Researcher: A phenylalanine stands out on one helix of the E4 122R protein, a large aromatic ring with small alanines and a glycine around it. That protein is our target, and the binder is a nanobody of 113 residues.

The target sequence is: MVLPSLPSPLLLETQSSCIAWLGFAYATVDDFLRTIRCDGVLITTEASILLTNLRVWLYLNYHTEHAKRQDRRRRRVCSARAAFCYTKYENVRKQLHYDKVARTLDIMRQTSPLHQSPVTTL

The starting nanobody is: DVQLQASGGGSVQAGGSLRLSCVASQNISNFMFMGWYRQVPGSQRERVALIHGSMTLYAGSVEGRFTISRDNAKNSIYLQMNNLKPEDSAVYYCRAFGDDSYWGQGTQVTVSS

Predicted starting complex, target first:
């Protein structure tokens, strides 16, 4: 189970589309966390912290731009904010994927008869 | 408190079409997002489509075939599903969310080959 990729916000031309992109990113992370919790998927404490921090970060950035949506001069600010948030989203997504691969390899080593340890996957 | 009622599911043959409806008990313009999700027994619920204002997002597996829309006057969202495939068979749920999250009861879609 992995955090899904999102379309890049780089081509968004309006303030409204930039605000919507921030909201879609928040909704995606929020949905992923709810799926993990409802379906009993095991994740590490580090992965839970990364996802929770990313959700809070996206929430705050969405509400900042939504609160200022009547100021048309902020289009470039919203576009830059969306691009920065996309970078953070992708970094978390890649980190979670990398950690899943590393834990999978560790499980393969630790399922031999000579090794036992608890292993958490995403 | 918000209640969502999804309807419009049913059985169709592959290549067919269905239109799902979701009616909210409250003004849907109050929600940051509305969307459609689906779940096959034994699998995790997956997002199919999401709408915010006039902006939409689709799962890759349905892009070009499904269209989400909203009608603020009827407090409703819709999912037009065209060129249906057997892998689209699932229970479909509508969702309205932002700070809080609300789910509909679900409507079954079955596509036979």
């Amino acid at each position: 189970m992995v955090l899904p990729s999102l379309p890049s916000p780089l081509l968004l031309e309006t303030q409204s589309s930039c605000i919507a992109w921030l909201g879609f990113a928040y909704a995606t992370v929020d949905d992923f966390l709810r799926t993990i919790r409802c379906d009993g998927v095991l994740i590490t404490t580090e992965a839970s912290i990364l996802l929770t921090n990313l959700r809070v970060w996206l929430y705050l950035n969405y509400h900042t731009e939504h609160a200022k949506r009547q100021d048309r001069r902020r289009r470039r600010v919203c576009s830059a904010r969306a691009a920065f948030c996309y970078t953070k989203y992708e970094n978390v997504r890649k980190q979670l994927h990398y950690d899943k691969v590393a834990r999978t390899l560790d499980i393969m080593r630790q399922t031999s008869p000579l090794h036992q340890s608890p292993v958490t996957t995403l | 408190d918000v209640q969502l009622q999804a309807s419009g599911g049913g059985s169709v043959q592959a290549g067919g079409s269905l239109r799902l409806s979701c009616v909210a008990s409250q003004n849907i313009s109050n929600f940051m997002f509305m969307g459609w999700y689906r779940q096959v027994p034994g699998s995790q619920r997956e997002r199919v489509a999401l709408i915010h204002g006039s902006m939409t997002l689709y799962a890759g597996s349905v892009e070009g075939r499904f269209t989400i829309s909203r009608d603020n006057a009827k407090n409703s969202i819709y999912l037009q599903m065209n060129n249906l495939k057997p892998e689209d068979s699932a229970v479909y749920y509508c969702r309205a969310f932002g700070d809080d999250s609300y789910w509909g009861q679900g409507t079954q879609v079955t596509v036979s080959s």

Modeller: That phenylalanine is target F24, counting sequentially along the chain, as we also do for the nanobody. Every structure and outcome here is computed, so any judgment of binding describes a predicted interface that no experiment has confirmed. The starting design has no reliable predicted placement on the target.

Researcher: The first mutant changes the nanobody with M32Y in CDR1 and R95T in CDR3. What happens?

Modeller: The predicted effect is negative. A flexible methionine becomes an aromatic ring and a positive charge disappears, but neither design docks convincingly, so contacts cannot explain the result. We keep the starting sequence.

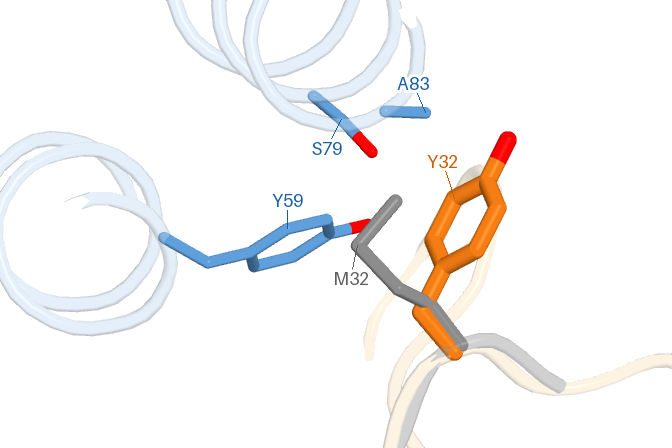
Binder M32Y near target Y59, S79 and A83, with the old binder laid onto the new pose, the old side chain gray, the new one orange and target residues blue. In every panel, a dashed line is a polar contact in that particular model; only those that persist from model to model count as bonds in the text.

Researcher: What about I51L and L57V, both in CDR2?

Modeller: Their predicted effect is negative too. Both positions stay aliphatic, with the branch moving at 51 and the side chain shortening at 57. The placement is still too uncertain to suggest a cause, and the start remains the best design so far.

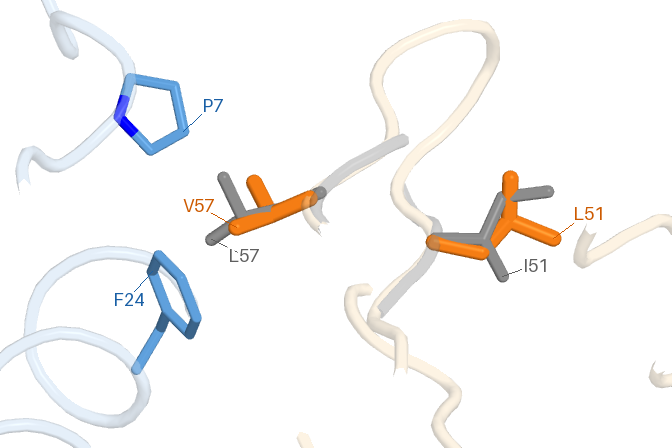
Binder L57V and I51L with target P7 and F24, the old binder laid onto the new pose.

Researcher: And M32P together with L57F?

Modeller: This pair also has a negative predicted effect and is dropped. Proline restricts the CDR1 backbone and phenylalanine adds bulk to CDR2, but there is no dependable interface, before or after, in which to judge them.

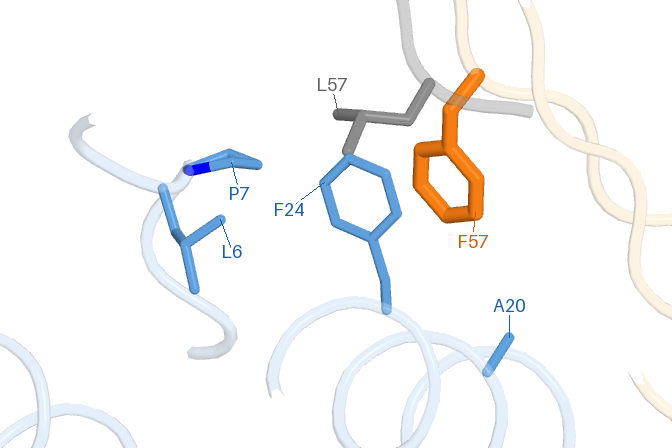
Binder L57F with target L6, P7, A20 and F24.

Researcher: How does the nanobody respond to G98S and S101G in CDR3?

Modeller: The predicted effect is strongly positive, and this becomes the best design so far. The nanobody now takes a well-defined position, with its M32 against target G23, Y26, Y59, Y62 and H63, and its CDR2 around target F24.

The mutated residues' own contacts explain little: binder S98 only grazes target Y59, and binder G101 makes no lasting contact. Moving a glycine changes where a loop bends easily, so CDR3 may adopt a more suitable shape. That is an inference, and the credit belongs to the pair.

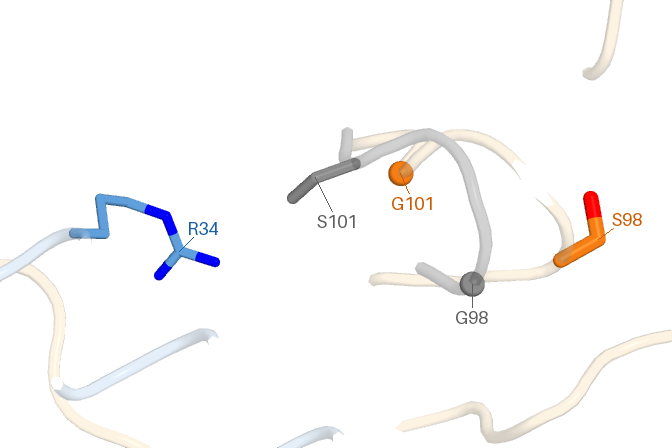
Binder G98S and S101G, shown with target R34.

Researcher: With those carried forward, what do T56G and L57I do in CDR2?

Modeller: They have a strongly negative predicted effect. Binder position 56 brushes target F24 either way. Binder L57 rests against target P7 and F24, whereas isoleucine keeps only F24, and binder M32 also loses target G23. Branching nearer the backbone, or a loop loosened by glycine, may shift the fit. Neither mutation stays.

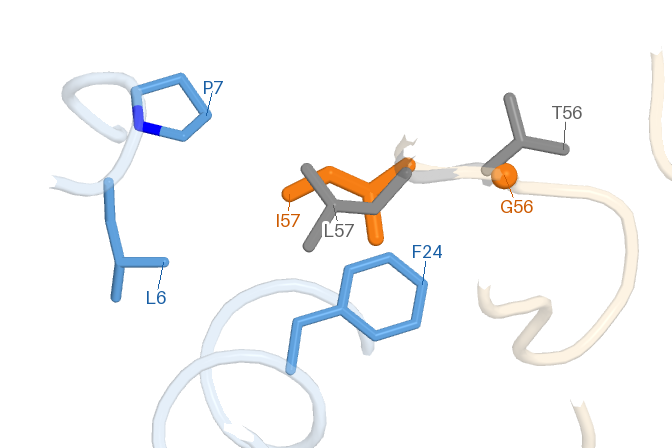
Binder L57I and T56G with target L6, P7 and F24.

Researcher: Suppose the mutant has L50Y in CDR2 and F97P in CDR3.

Modeller: Then the predicted effect is strongly negative. In the best design so far, binder L50 lies against target F24 and binder F97 against target Y26. The mutant has no clear placement. Tyrosine could crowd the first contact, while proline removes the aromatic ring that makes the second.

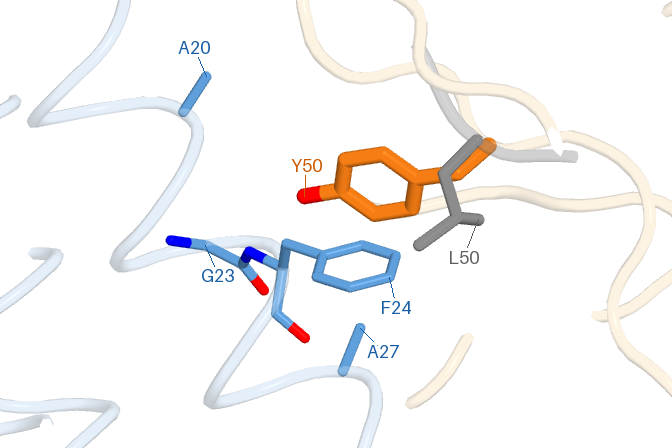
Binder L50Y with target A20, G23, F24 and A27.

Researcher: What follows from H52M in CDR2 and D99G in CDR3?

Modeller: A large negative effect is predicted. Binder H52 fits against target A20, F24 and Y62 and hydrogen-bonds to that tyrosine, while binder D99 hydrogen-bonds to target Y59. The mutant no longer docks reliably, perhaps because neither methionine nor glycine replaces those polar groups.

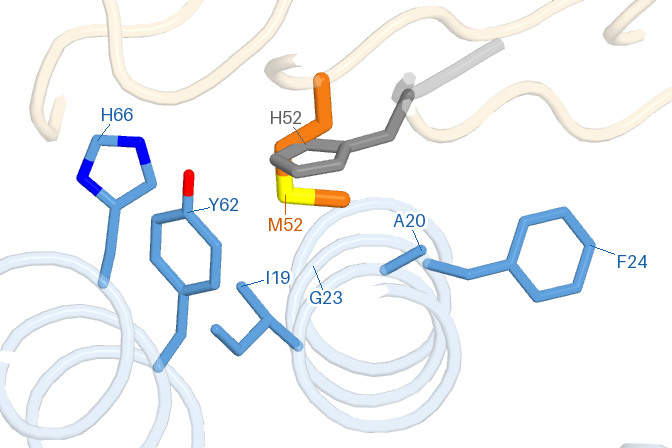
Binder H52M with target I19, A20, G23, F24, Y62 and H66.

Researcher: How about M32L with H52W?

Modeller: The predicted effect is again strongly negative. Binder M32 and H52 both touch target Y62, and they lie against the small target residues G23 and A20 respectively. A branched leucine and a much larger tryptophan may fit this shared surface poorly, though the mutant's position is too uncertain to show it.

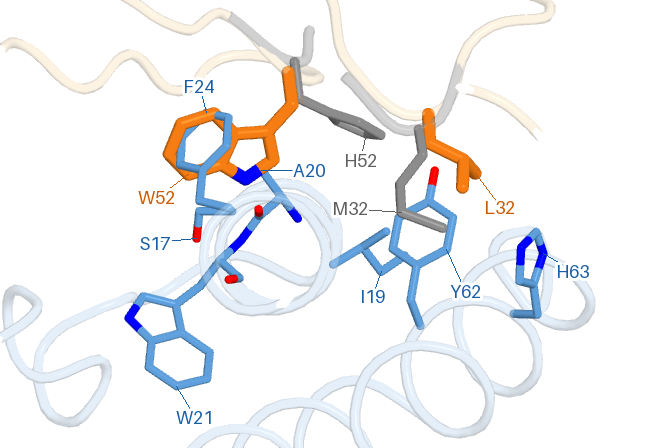
Binder H52W and M32L laid onto the earlier design's pose, with target residues including A20, F24, Y62 and H63.

Researcher: What is the outcome for M32W and F97V?

Modeller: Strongly negative, by prediction. Binder M32 and F97 both press against target Y26, and without them the nanobody finds no settled position. Tryptophan may be too rigid and bulky for the space methionine occupies, and valine may be too short to reach the tyrosine.

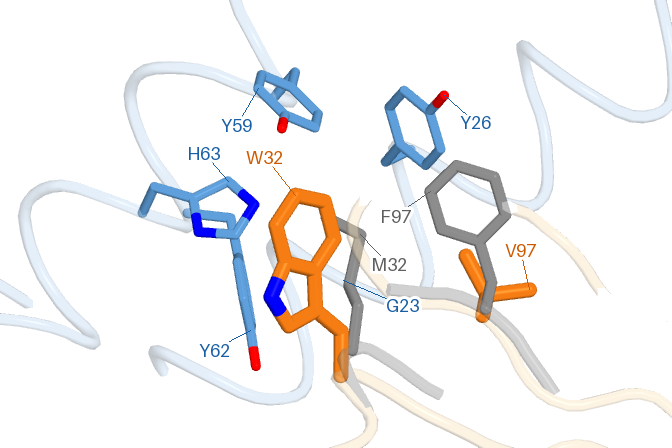
Binder M32W and F97V laid onto the earlier design's pose, with target G23, Y26, Y59, Y62 and H63.

Researcher: And methionines in CDR2, L50M and H52M?

Modeller: Together they give a strongly negative predicted effect. Both original side chains contact target F24, and the histidine also hydrogen-bonds to target Y62. The defined placement disappears, which suggests that hydrophobic character alone is not enough for this patch.

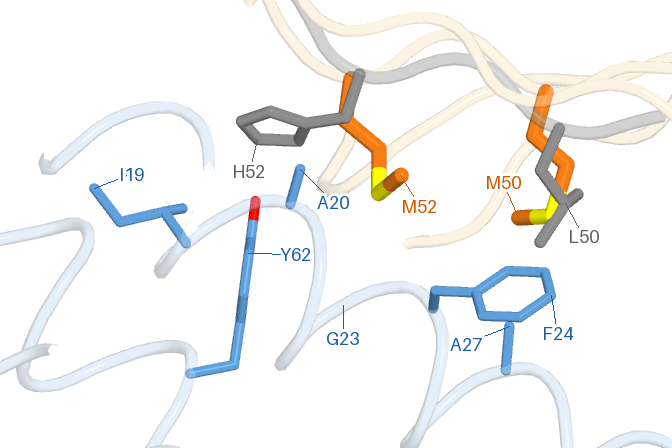
Binder H52M and L50M with target I19, A20, G23, F24, A27 and Y62.

Researcher: How does S29T in CDR1 fare alongside L57P?

Modeller: The predicted effect is negative by a wide margin. Binder S29 has no regular partner on the target, while binder L57 meets target P7 and F24. Proline shortens that reach and constrains the backbone, a plausible reason why the docking becomes uncertain, although S29T cannot be excluded.

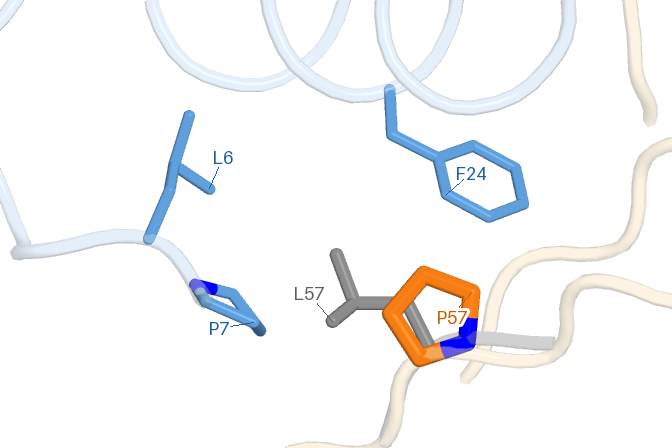
Binder L57P laid onto the earlier design's pose, with target L6, P7 and F24.

Researcher: What about R95Q and D99F, which replace charged residues in CDR3?

Modeller: Their predicted effect is strongly negative. Binder R95 forms salt bridges with target D30 and D31, despite the like charge of target R34 nearby, and binder D99 hydrogen-bonds to target Y59. Glutamine cannot form a salt bridge and phenylalanine lacks the carboxylate, so either loss may explain why this mutant has no trustworthy pose.

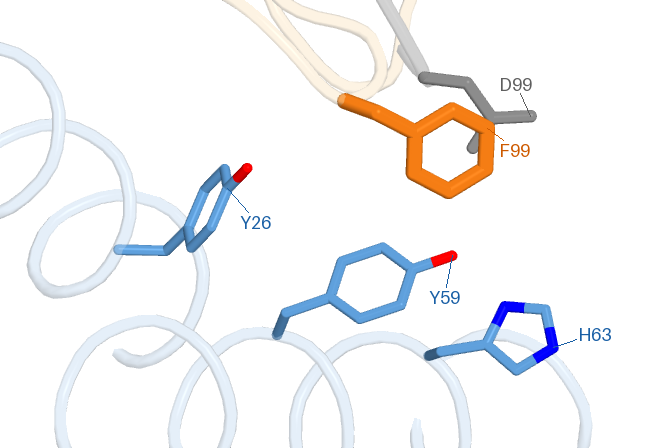
Binder D99F with target Y26, Y59 and H63.

Researcher: Take L50F with S98D. What does that give?

Modeller: It gives a large negative predicted effect. Binder L50 sits against target F24 and binder S98 skims target Y59, but the mutant cannot be placed with confidence. Phenylalanine, like tyrosine earlier, may be too bulky at 50, and a new charge beside binder D99 may disturb CDR3.

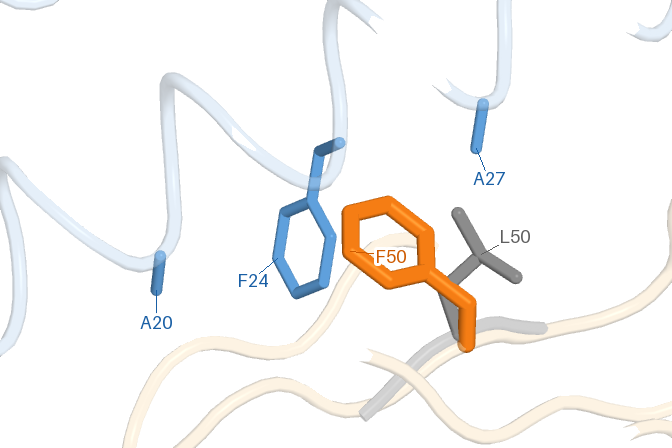
Binder L50F laid onto the earlier design's pose, with target A20, F24 and A27.

Researcher: And T56I combined with S98M?

Modeller: Here too the predicted effect is strongly negative. Binder T56 and S98 make only glancing contact with target F24 and Y59 respectively, so the old contacts hardly explain why the docking is lost. Larger side chains might be difficult to accommodate at one or both positions.

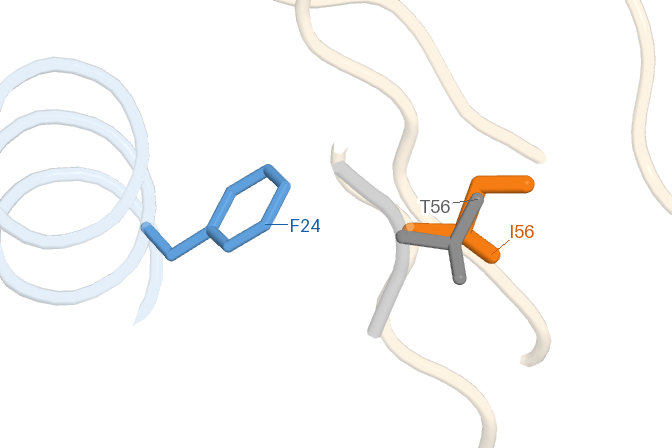
Binder T56I with target F24.

Researcher: What happens with G53Q in CDR2 plus D99G?

Modeller: The prediction is a strongly negative effect. Binder G53 has no stable target contact, though its backbone freedom could matter, and D99G again removes the group that hydrogen-bonds to target Y59. No clear pose survives. The best design so far still carries only G98S and S101G.

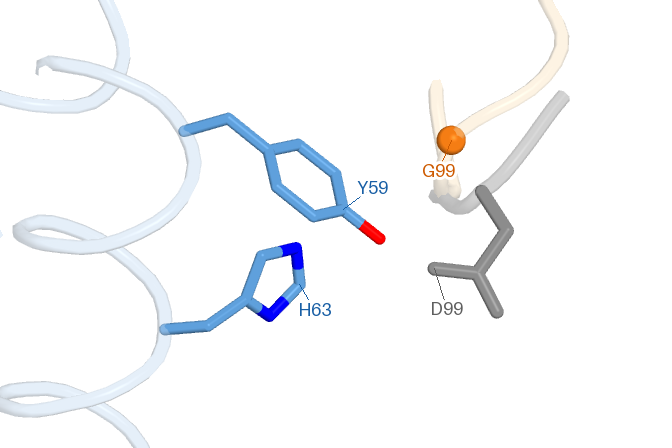
Binder D99G with target Y59 and H63.

Researcher: How about F33Y in CDR1 and T56V in CDR2?

Modeller: The predicted effect is positive, and both mutations join the best design so far. Binder Y33 lies against target A27 just as the phenylalanine does, and binder V56 keeps the light touch on target F24. Binder R95 even loses its salt bridge to target D31, so the contacts do not account for the gain. Both mutations largely preserve shape, one adding a hydroxyl and the other exchanging a hydroxyl for a methyl, and their contributions cannot be separated.

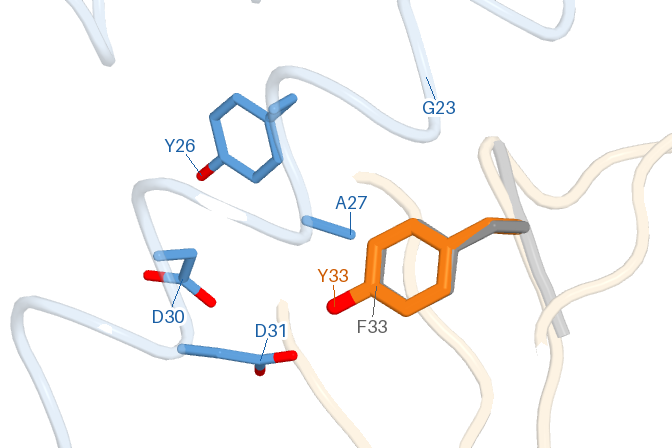
Binder F33Y with target G23, Y26, A27, D30 and D31.

Researcher: On this new background, what do M32L and H52W do?

Modeller: As before, their predicted effect is strongly negative. Binder M32 still nestles among target G23, Y26, Y59, Y62 and H63, and binder H52 still meets target A20, F24 and Y62, though without the hydrogen bond. Replacing them again leaves the placement unresolved, which hints that the fit of these side chains matters beyond that bond.

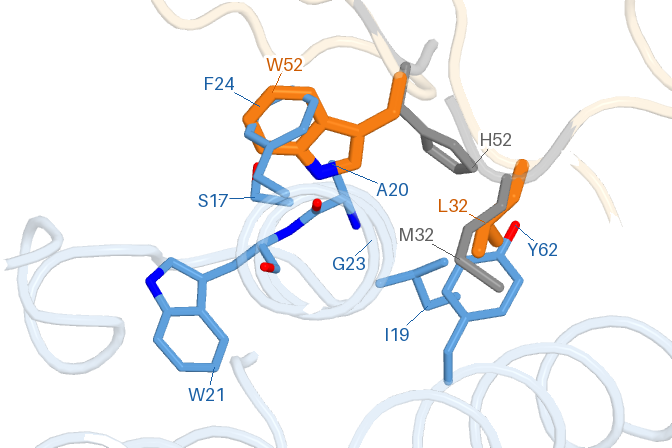
Binder H52W and M32L laid onto the earlier design's pose, with target residues including A20, G23, F24 and Y62.

Researcher: And the neighbouring CDR1 mutations M32V and Y33M?

Modeller: A strongly negative effect is predicted, although the nanobody stays docked. Binder V32 keeps the methionine's partners except target H63, and binder M33 touches target G23 and F24 as well as A27. Elsewhere, binder H52 regains its hydrogen bond to target Y62, binder R95 regains its salt bridge to target D31, and binder F97 reaches target A27.

However, binder M55 loses target L12 and binder L57 loses target P7. The nanobody may be shifting away from those loop residues, and the added contacts evidently do not compensate. Both mutations are dropped.

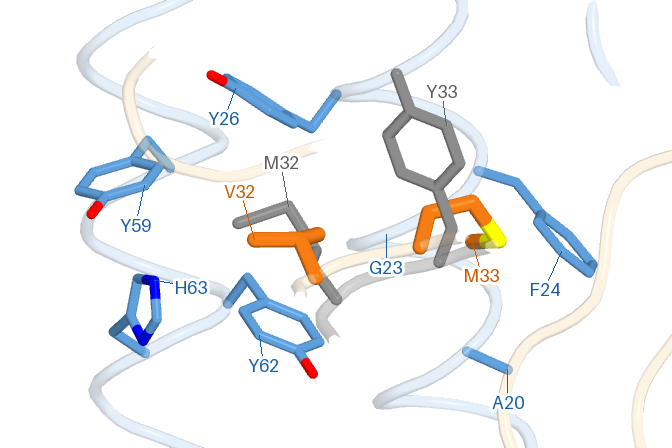
Binder M32V and Y33M with target A20, G23, F24, Y26, Y59, Y62 and H63.

Researcher: Which design is best overall?

Modeller: The one carrying F33Y, T56V, G98S and S101G. Relative to the start, their combined predicted effect is strongly positive, and the modelled interface is well defined.

Its sequence is: DVQLQASGGGSVQAGGSLRLSCVASQNISNFMYMGWYRQVPGSQRERVALIHGSMVLYAGSVEGRFTISRDNAKNSIYLQMNNLKPEDSAVYYCRAFSDDGYWGQGTQVTVSS

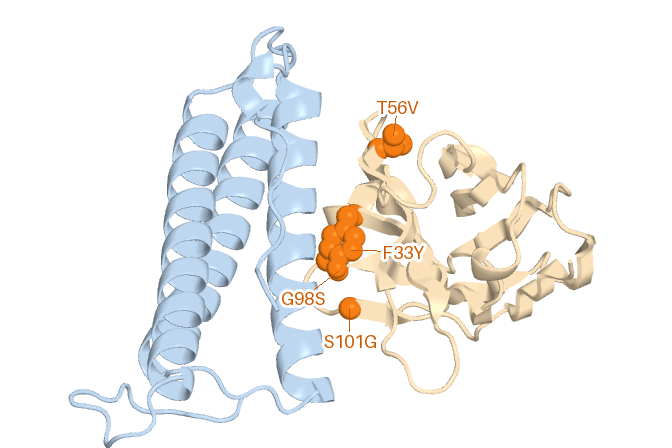
The whole final complex, with the target pale blue, the binder pale orange and the side chains that differ from the start as orange spheres.

Researcher: So what does this target want from a binder?

Modeller: The predictions favor closely fitted side chains around target F24: leucines at binder positions 50 and 57, histidine at 52, and methionine at 55, which also reaches target L12, S17 and A20. Beside that patch, they favor a long, unbranched methionine at binder 32 among the target's tyrosines, with aromatic rings at binder 33 against target A27 and at binder 97 against target Y26.

Polar contacts complete the modelled interface. Binder R95 pairs with target D30, and binder D99 hydrogen-bonds to target Y59. In the nanobody's framework, Y37, Q44 and R47 hydrogen-bond to target D31, D39 and T28 respectively, and R47 also forms a salt bridge with target D31. No mutant tests those framework residues or binder M55.

At the binder's margins, the predictions favor serine at 98 paired with glycine at 101, and valine at 56 paired with the tyrosine at 33. Because every mutation comes with a partner, the warnings about single positions are tentative. Still, the predictions favor avoiding extra bulk at binder 32, 50 and 52, proline at the packing positions, and loss of the charged groups at 95 and 99. Even mild hydrophobic swaps at 32, 50 and 57 appear only in mutants with a negative predicted effect, so this surface seems to ask for particular shapes as well as nonpolar side chains.